Target, an AlpA family transcriptional regulator from unclassified Variovorax: MKNAVNATSEPLKQYPAGALLRVKDICGDRKHGKPGLLPIVSRTWLKWVEEGRVPKGILLGARTRVWPVEQVLAVRKGLAEGLSN

Starting antibody Fv, numbered sequentially along each chain: VH: QVQLVQSGAEVKKPGSSVKVSCKASGGTFSKDAIGWVRQAPGQGLEWVGSVFPISGQANYARKFQGRVTITADKSSNIAYMELTSLRFEDTAVYYCARSEIIETSSGVYLFKGGLDVWGQGTTVTVSS VL: QSALTQPPSASGSPGQSVTISCTGTYNDVRDRKFLSWYQQHAGKVPKLMIFEVNKRPSGVPDRFSGSKSGNTASLTVSGLQAEDEADYYCSSFDPVNISWVFGGGTKLTVL

Structure prediction before any mutation:
Amino acid sequence: MKNAVNATSEPLKQYPAGALLRVKDICGDRKHGKPGLLPIVSRTWLKWVEEGRVPKGILLGARTRVWPVEQVLAVRKGLAEGLSN
Amino acid sequence: QVQLVQSGAEVKKPGSSVKVSCKASGGTFSKDAIGWVRQAPGQGLEWVGSVFPISGQANYARKFQGRVTITADKSSNIAYMELTSLRFEDTAVYYCARSEIIETSSGVYLFKGGLDVWGQGTTVTVSS
Amino acid sequence: QSALTQPPSASGSPGQSVTISCTGTYNDVRDRKFLSWYQQHAGKVPKLMIFEVNKRPSGVPDRFSGSKSGNTASLTVSGLQAEDEADYYCSSFDPVNISWVFGGGTKLTVL
């Protein structure tokens, strides 16, 4: 009996506490095989930020906006709960 | 070695405002968060708010929202806390302190969460 | 309305171990990984002793240790020494709301 290793999303779920994620970390890059935490593209995440549906994150510089992984996981949990309803 | 040096003691009347400064010495703020923590005489530590100096983005404890403004001037390496509509219970020592954000070898930023460098404190006395 | 509850005092004799507790009002301690402990001697500024529940900054003796069980964090001071007499504060950082909260403090007396 062998463990199922076809769950490719499992390694991408491991960020240390306090990790500050950019959009590319949250959404990944399917073109380059980089899995994300959420099954959405960057444009959708950024639209949700603009609409106030997700937190604004932390602006660490002119071109660097990040989100604590804990915020992203809270959004993921809310999406899963909404879909099951 | 970064040190935080704060402005001197203040004596203020009720209803007035105070602005305390916190200057990084021996380094720069970089990407860190600068927090403000106060301690009334004989009392414990109380978080007032914080700022990310690079962007100016601030967060405040609910108790102080509407009365506190926390800012930073990254070019001078000075953070400020301004508290308005002072009351007698605002008499306290006000500390600034740093919480570090690091960049890992993989390029991911990591918020450490601990306040590892503290200023010497600024005594604010509200007296009529 | 997060709150962290600490006993107001603790005591021990030199060489003994003392544990100071820090309990959240909700699942604040259980669900958060950013628990810190600060030592403050009378008239001095606070010093970070423990961060991320159980990590020590450089220069903090290994007789200071942190742990968490359920909604209670603990600071254990083993091999108690006279200079350990101080006030001790726990703190929780909430990365969702970018906010800190402190416990009320525990005065540790070395008998």
């Amino acid at each position: 009996m062998k463990n199922a290793v076809n769950a490719t999303s499992e390694p991408l779920k491991q960020y240390p506490a306090g990790a500050l994620l950019r959009v590319k970390d949250i959404c990944g890059d399917r073109k380059h095989g980089k899995p994300g935490l959420l099954p959405i593209v960057s444009r959708t995440w950024l639209k949700w930020v603009e609409e106030g549906r997700v937190p604004k994150g932390i602006l660490l510089g002119a071109r660097t906006r990040v989100w604590p992984v804990e915020q992203v996981l809270a959004v993921r949990k809310g999406l899963a709960e909404g879909l099951s309803n | 070695q970064v040190q935080l040096v704060q402005s001197g003691a203040e004596v203020k009347k009720p209803g007035s405002s105070v602005k305390v400064s916190c200057k990084a010495s021996g380094g720069t703020f970089s990407k860190d968060a600068i927090g403000w923590v106060r301690q009334a005489p004989g009392q414990g530590l109380e978080w007032v708010g914080s700022v990310f100096p690079i962007s100016g983005q601030a967060n405040y404890a609910r108790k102080f929202q509407g009365r506190v403004t926390i800012t930073a001037d990254k070019s001078s390496n000075i953070a400020y806390m301004e508290l308005t509509s002072l009351r007698f219970e605002d008499t306290a020592v006000y500390y600034c302190a740093r919480s570090e954000i690091i960049e890992t070898s993989s390029g991911v930023y990591l918020f450490k969460g601990g306040l590892d460098v503290w200023g010497q404190g600024t005594t604010v006395t509200v007296s009529s | 309305q997060s709150a962290l509850t600490q006993p107001p005092s603790a005591s021990g004799s030199p060489g003994q171990s003392v544990t100071i507790s820090c309990t959240g009002t909700y699942n604040d301690v259980r669900d958060r990984k950013f628990l810190s402990w600060y030592q403050q001697h009378a008239g001095k500024v606070p010093k970070l002793m423990i961060f991320e529940v159980n990590k020590r900054p450089s220069g903090v003796p290994d007789r200071f240790s942190g742990s968490k069980s359920g909604n209670t964090a603990s600071l254990t001071v083993s091999g108690l020494q006279a200079e350990d007499e101080a006030d001790y504060y726990c703190s929780s950082f909430d990365p969702v709301n970018i906010s800190w909260v402190f416990g009320g403090g525990t005065k540790l007396t070395v008998l």

All structures and outcomes here are computed predictions, not measurements.

## Candidate 1

True or false: heavy-chain G107Y changes predicted binding very little.

Result: False; it deteriorates sharply against the starting design, which remains the reference. Gly107 in CDR-H3 hydrogen-bonds through its backbone to target Arg22. A bulky ring may not fit here, but the candidate has no reliable pose to confirm this.

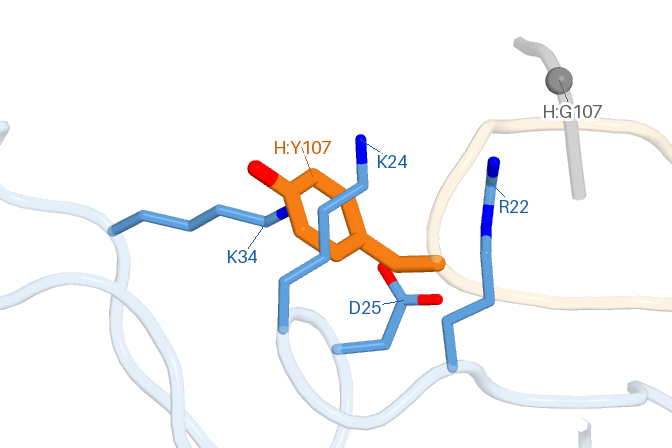
Heavy-chain G107Y overlaid on the reference pose near target Arg22 and Asp25, with the old residue gray, the new orange and target residues blue. The close-ups each come from a single predicted structure, whose polar contacts are dashed; the text goes by what most predictions agree on, which may be fewer bonds.

## Candidate 2

Are heavy-chain Q57S and G113N with light-chain V96F harmful or helpful?

Result: Neither; the prediction is roughly neutral, and the reference stays. Light-chain Phe96 lies against target Glu70 and Gln71 as valine does, but lacks its backbone hydrogen bond. The two heavy-chain positions make little or no contact, and gains elsewhere may offset losses.

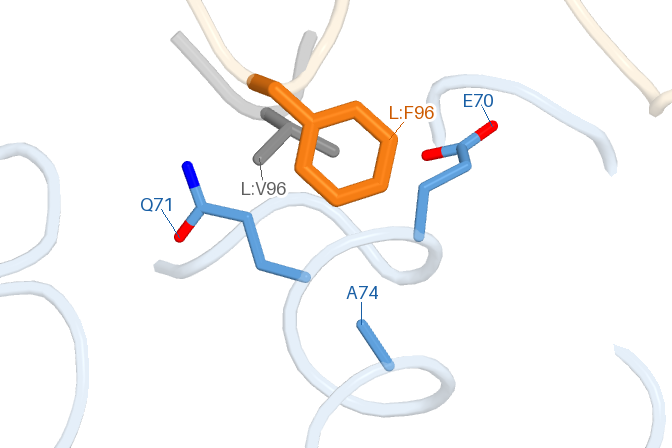
Light-chain V96F beside target Glu70, Gln71 and Ala74.

## Candidate 3

What happens to predicted binding with heavy-chain Y109F and light-chain R30G?

Result: It improves, making this the reference. Heavy-chain Phe109 keeps tyrosine's backbone hydrogen bond to target Leu20 and its packing against Leu20 and Leu60, and adds Thr64. Shedding the hydroxyl may suit this largely nonpolar patch. Light-chain position 30 stays off the target, but nearby Arg32 gains hydrogen bonds to the backbone of target Tyr15 and Pro16. Either substitution could be responsible.

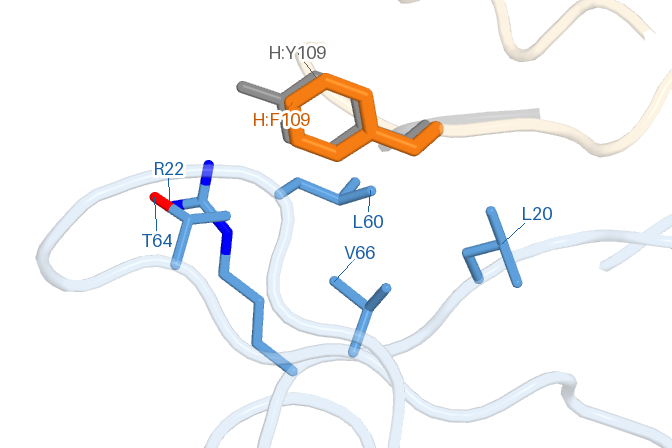
Heavy-chain Y109F among target Leu20, Leu60 and Thr64.

## Candidate 4

Should light-chain P95E with V96L be considered a downgrade?

Result: No, a predicted lateral move that is not kept. In CDR-L3, Glu95 adds contact with target Pro68, and Leu96 with target Gln71. The new negative charge sits near target Glu70, however, and repulsion may cancel the benefit.

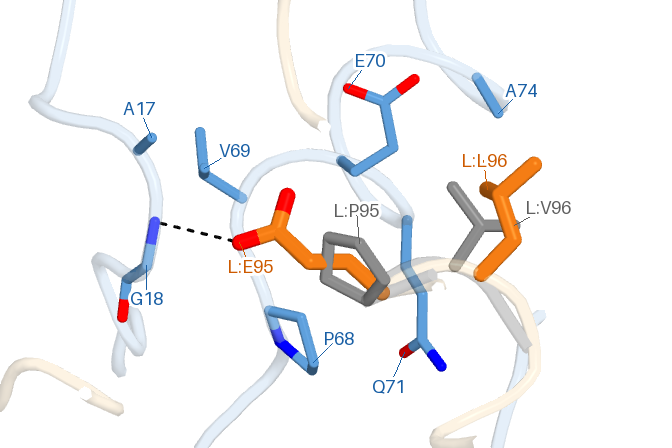
Light-chain P95E and V96L near target Pro68, Glu70 and Gln71.

## Candidate 5

If heavy-chain F109Y and F111K were the only differences, would predicted binding remain the same?

Result: No, it would fall steeply, with no dependable pose. In the reference, heavy-chain Phe111 rests against target Gly18 and Leu20. Since the starting design accommodates Tyr109, placing charged lysine on this nonpolar surface is the likelier problem.

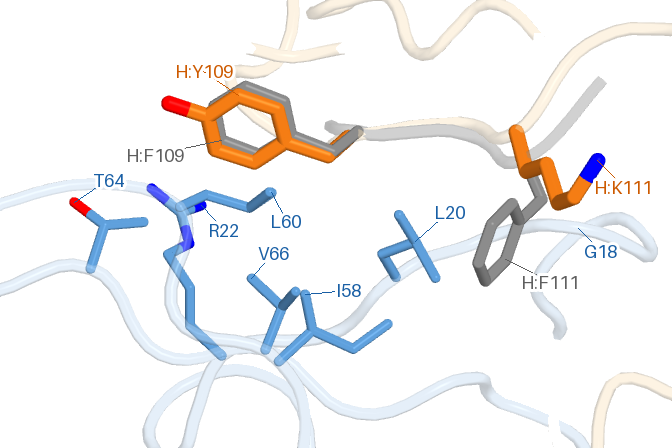
Heavy-chain F109Y and F111K with target Gly18, Leu20 and Leu60.

## Candidate 6

Does light-chain F34L leave predicted affinity unchanged?

Result: No, it increases, and this becomes the reference. In CDR-L1, Phe34 touches target Ala17 and Gly18, while leucine touches only Ala17. The smaller side chain may fit this target loop more comfortably, though the contacts alone do not explain the gain.

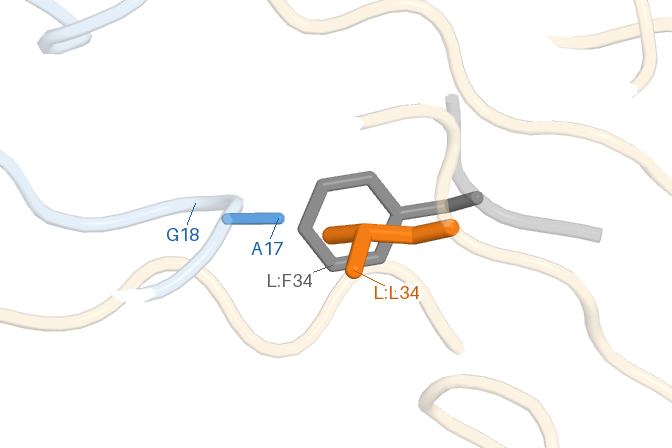
Light-chain F34L beside target Ala17 and Gly18.

## Candidate 7

True or false: heavy-chain F109H with light-chain V96I changes predicted binding very little.

Result: False; it deteriorates greatly. The antibody shifts, heavy-chain His109 loses phenylalanine's hold on the target, and light-chain position 96 moves from target Glu70 and Gln71 to Tyr15 and Leu21. Polar histidine plausibly suits the target's leucine patch poorly, though its effect is not isolated.

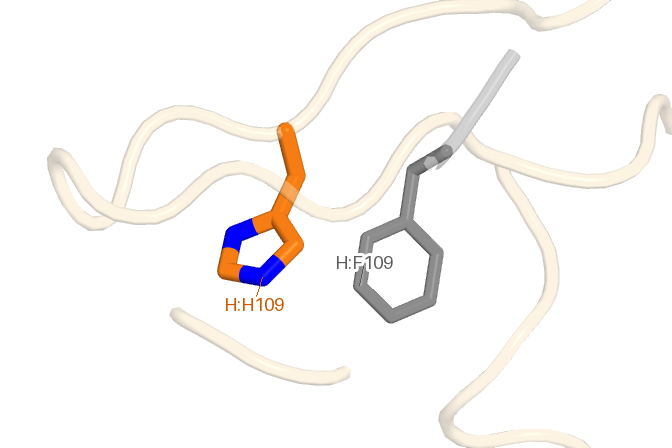
Heavy-chain F109H, with the reference overlaid on the new pose and no target residue near enough to draw.

## Candidate 8

Are heavy-chain F109W and F111Y harmful or helpful?

Result: Very harmful, by prediction. Both residues keep their backbone hydrogen bonds and packing, and Trp109 adds target Val66. Yet the pose moves, and heavy-chain Lys31, Ile54 and Ile101 lose contacts with target leucines. The larger rings may displace the surrounding interface.

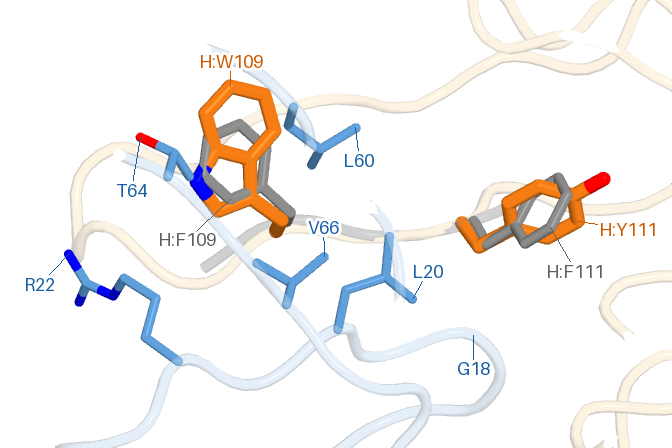
Heavy-chain F109W and F111Y near target Gly18, Leu20, Leu60 and Val66.

## Candidate 9

What happens if we go with heavy-chain V108R and G114V plus light-chain V96H?

Result: Predicted binding improves, and all three enter the reference. Heavy-chain Val108 only grazes target Leu20, whereas the long, positive arginine forms a salt bridge with target Asp25. Light-chain His96 keeps the backbone hydrogen bond and extends packing from target Glu70 to Gln71 and Ala74. Heavy-chain position 114 makes no lasting contact. The salt bridge and added packing may both contribute.

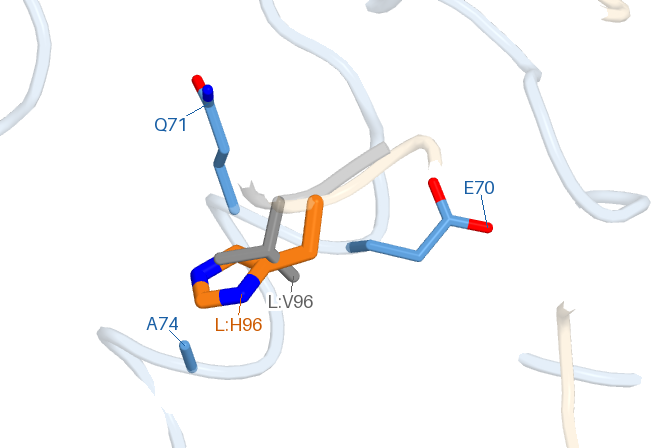
Light-chain V96H beside target Glu70, Gln71 and Ala74.

## Candidate 10

Is combining heavy-chain Q57S and I101Y with light-chain D31V a downgrade?

Result: Yes, a predicted downgrade. Heavy-chain Ile101 spans target Leu20 and Leu60, but tyrosine reaches only Leu60. The other substituted residues merely brush the target, so a poorer fit between these leucines is a reasonable guess.

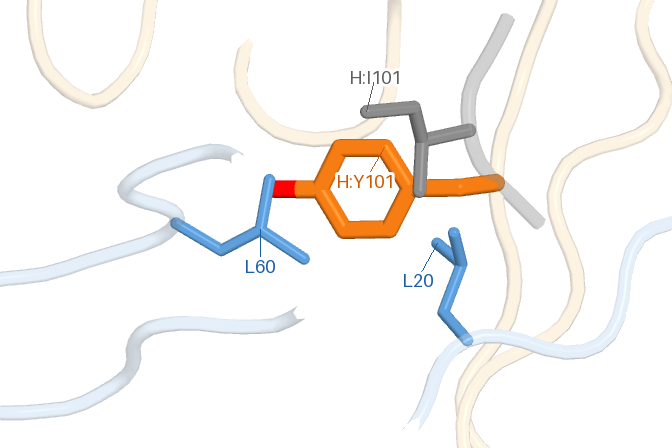
Heavy-chain I101Y beside target Leu20 and Leu60.

## Candidate 11

With only heavy-chain F109I and L110E and light-chain L34Y, would predicted binding remain the same?

Result: No, it would decrease. Heavy-chain Ile109 loses the ring's contacts with target Leu60 and Thr64, heavy-chain position 110 trades target Ala19 for Gly18, and the pose changes. Light-chain Tyr34 gains hydrogen bonds to target Gly18 and Glu70, which apparently cannot replace the lost packing.

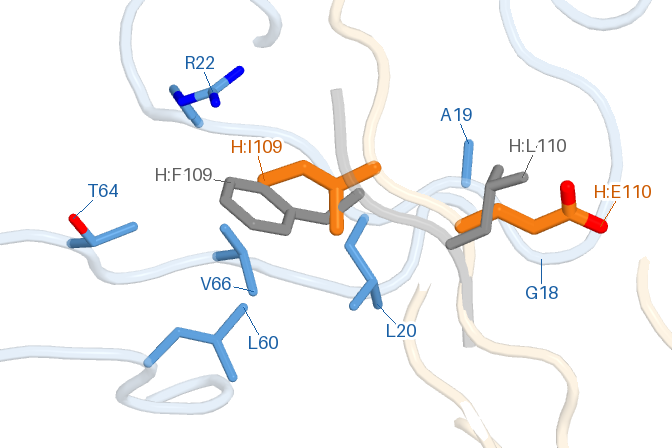
Heavy-chain F109I and L110E near target Gly18, Ala19, Leu20 and Leu60.

## Candidate 12

Do heavy-chain L110K and light-chain D31Y leave predicted affinity intact?

Result: Yes, essentially, and the reference stays. Heavy-chain Lys110 only skims target Ala19, where leucine packs, while light-chain Tyr31 gains contact with target Leu12. These small changes may balance.

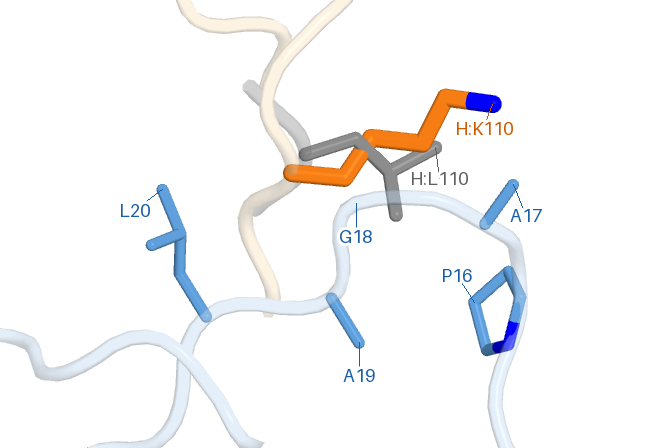
Heavy-chain L110K along target Pro16 to Leu20.

## Candidate 13

True or false: heavy-chain G107L and F111R with light-chain D31N change predicted binding very little.

Result: False; it deteriorates severely. Heavy-chain Arg111 keeps phenylalanine's contacts but brings charge against target Leu20. Heavy-chain Leu107 now meets target Tyr15 and Pro16, to which light-chain Arg32 loses its hydrogen bonds. Light-chain position 31 stays clear of the target. Misplaced charge, added bulk or both could be responsible.

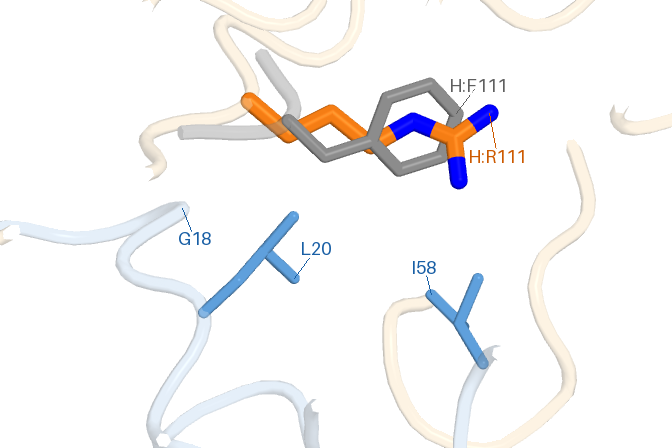
Heavy-chain F111R near target Gly18, Leu20 and Ile58.

## Candidate 14

Is heavy-chain L110R with light-chain L34F and I98L harmful or helpful?

Result: Neither; predicted binding is similar, and nothing is kept. Heavy-chain Arg110 has looser contact with target Ala19, light-chain Leu98 loses target Pro68, and light-chain Phe34 regains target Gly18. The contacts do not explain why undoing F34L has no net cost here.

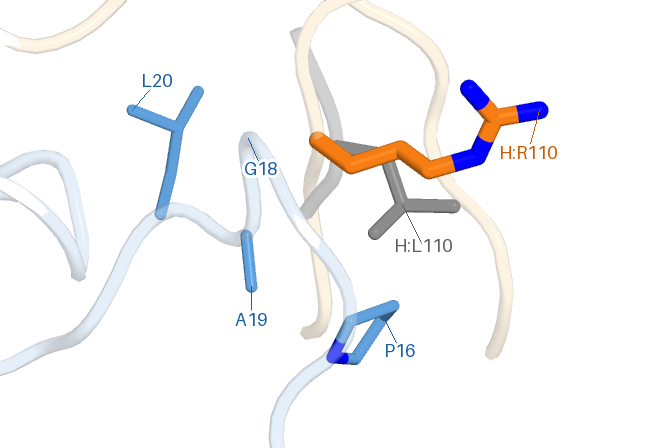
Heavy-chain L110R near target Gly18, Ala19 and Leu20.

## Candidate 15

What happens to predicted binding with heavy-chain G107D?

Result: Very little, so the reference stands. Aspartate forms a salt bridge with target Arg22, which glycine only brushes. The cost of drawing charges out of water or restricting the loop may offset the attraction.

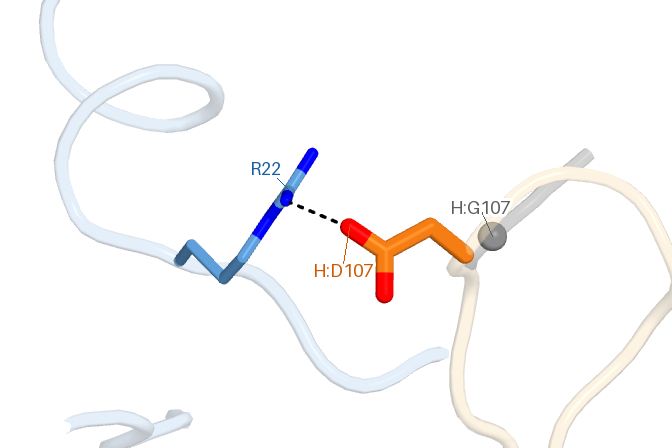
Heavy-chain G107D beside target Arg22.

## Candidate 16

Should heavy-chain L110K with light-chain K33E count as a downgrade?

Result: No, a sideways move in the prediction, and the reference holds. Heavy-chain position 110 exchanges target Ala19 for Pro16, and light-chain Glu33 gains target Ala17, perhaps compensating for contacts that light-chain Arg32 loses.

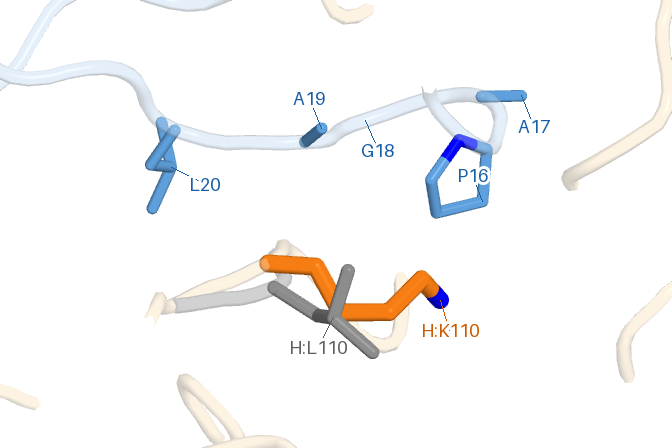
Heavy-chain L110K near target Pro16, Ala17 and Ala19.

## Candidate 17

If light-chain P95L were the only difference, would predicted binding remain the same?

Result: No, it would decrease. Leucine keeps proline's contacts with target Gly18 and Glu70, but light-chain His96 loses target Ala74 and heavy-chain Leu110 loses target Ala19. Proline may help shape CDR-L3, although candidate 4 tolerates glutamate here alongside V96L.

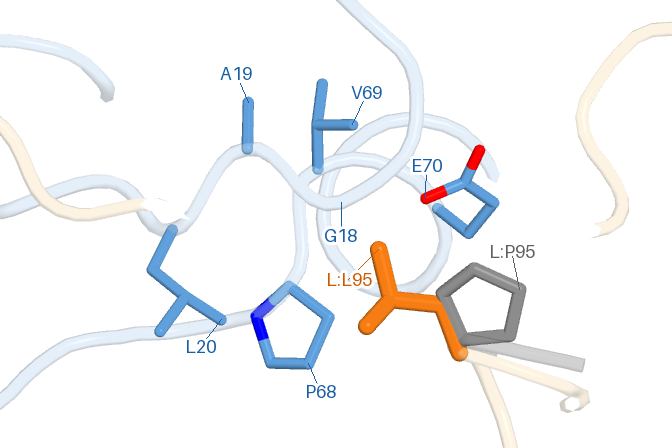
Light-chain P95L near target Gly18, Pro68 and Glu70.

## What the predictions favor

The best design is candidate 9: VH: QVQLVQSGAEVKKPGSSVKVSCKASGGTFSKDAIGWVRQAPGQGLEWVGSVFPISGQANYARKFQGRVTITADKSSNIAYMELTSLRFEDTAVYYCARSEIIETSSGRFLFKGVLDVWGQGTTVTVSS VL: QSALTQPPSASGSPGQSVTISCTGTYNDVGDRKLLSWYQQHAGKVPKLMIFEVNKRPSGVPDRFSGSKSGNTASLTVSGLQAEDEADYYCSSFDPHNISWVFGGGTKLTVL

It carries heavy-chain V108R, Y109F and G114V and light-chain R30G, F34L and V96H. Its interface is confidently modelled, and its predicted binding is far better than the starting design's.

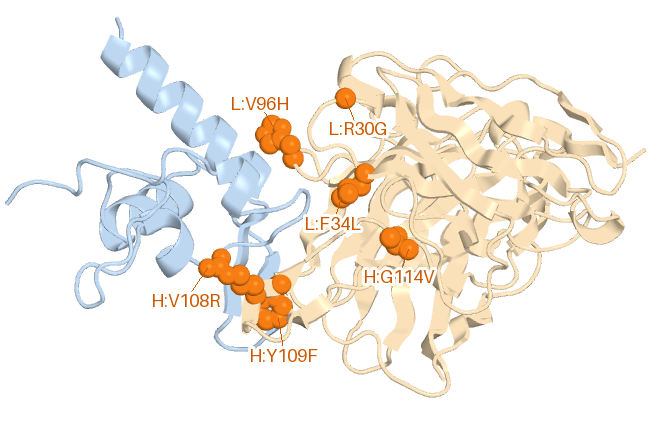
The final complex, with the target pale blue, the antibody pale orange and substituted side chains as orange spheres.

The predictions favor a nonpolar CDR-H3 core. Heavy-chain Phe109 and Phe111 hydrogen-bond backbone to backbone with target Leu20 and Gly18 and, with heavy-chain Ile101, cover the target's Leu20 and Leu60 patch. Heavy-chain Phe52, Ile54 and Ser55 line the target strand from Ile58 to Leu60.

Around this core, the favored design pairs heavy-chain Arg108 with target Asp25 and light-chain Arg32 with target Glu70. It sets light-chain His96 against the target helix and light-chain Leu34 against target Ala17, though only Leu34 is shown to help as a single substitution.

Candidates with lysine or arginine at heavy-chain 110, or aspartate at 107, are tolerated without gain. The predictions disfavor those with larger rings, histidine or charged residues in place of the core phenylalanines, isoleucine at heavy-chain 109, tyrosine at heavy-chain 101, bulky residues at heavy-chain 107, or leucine at light-chain 95.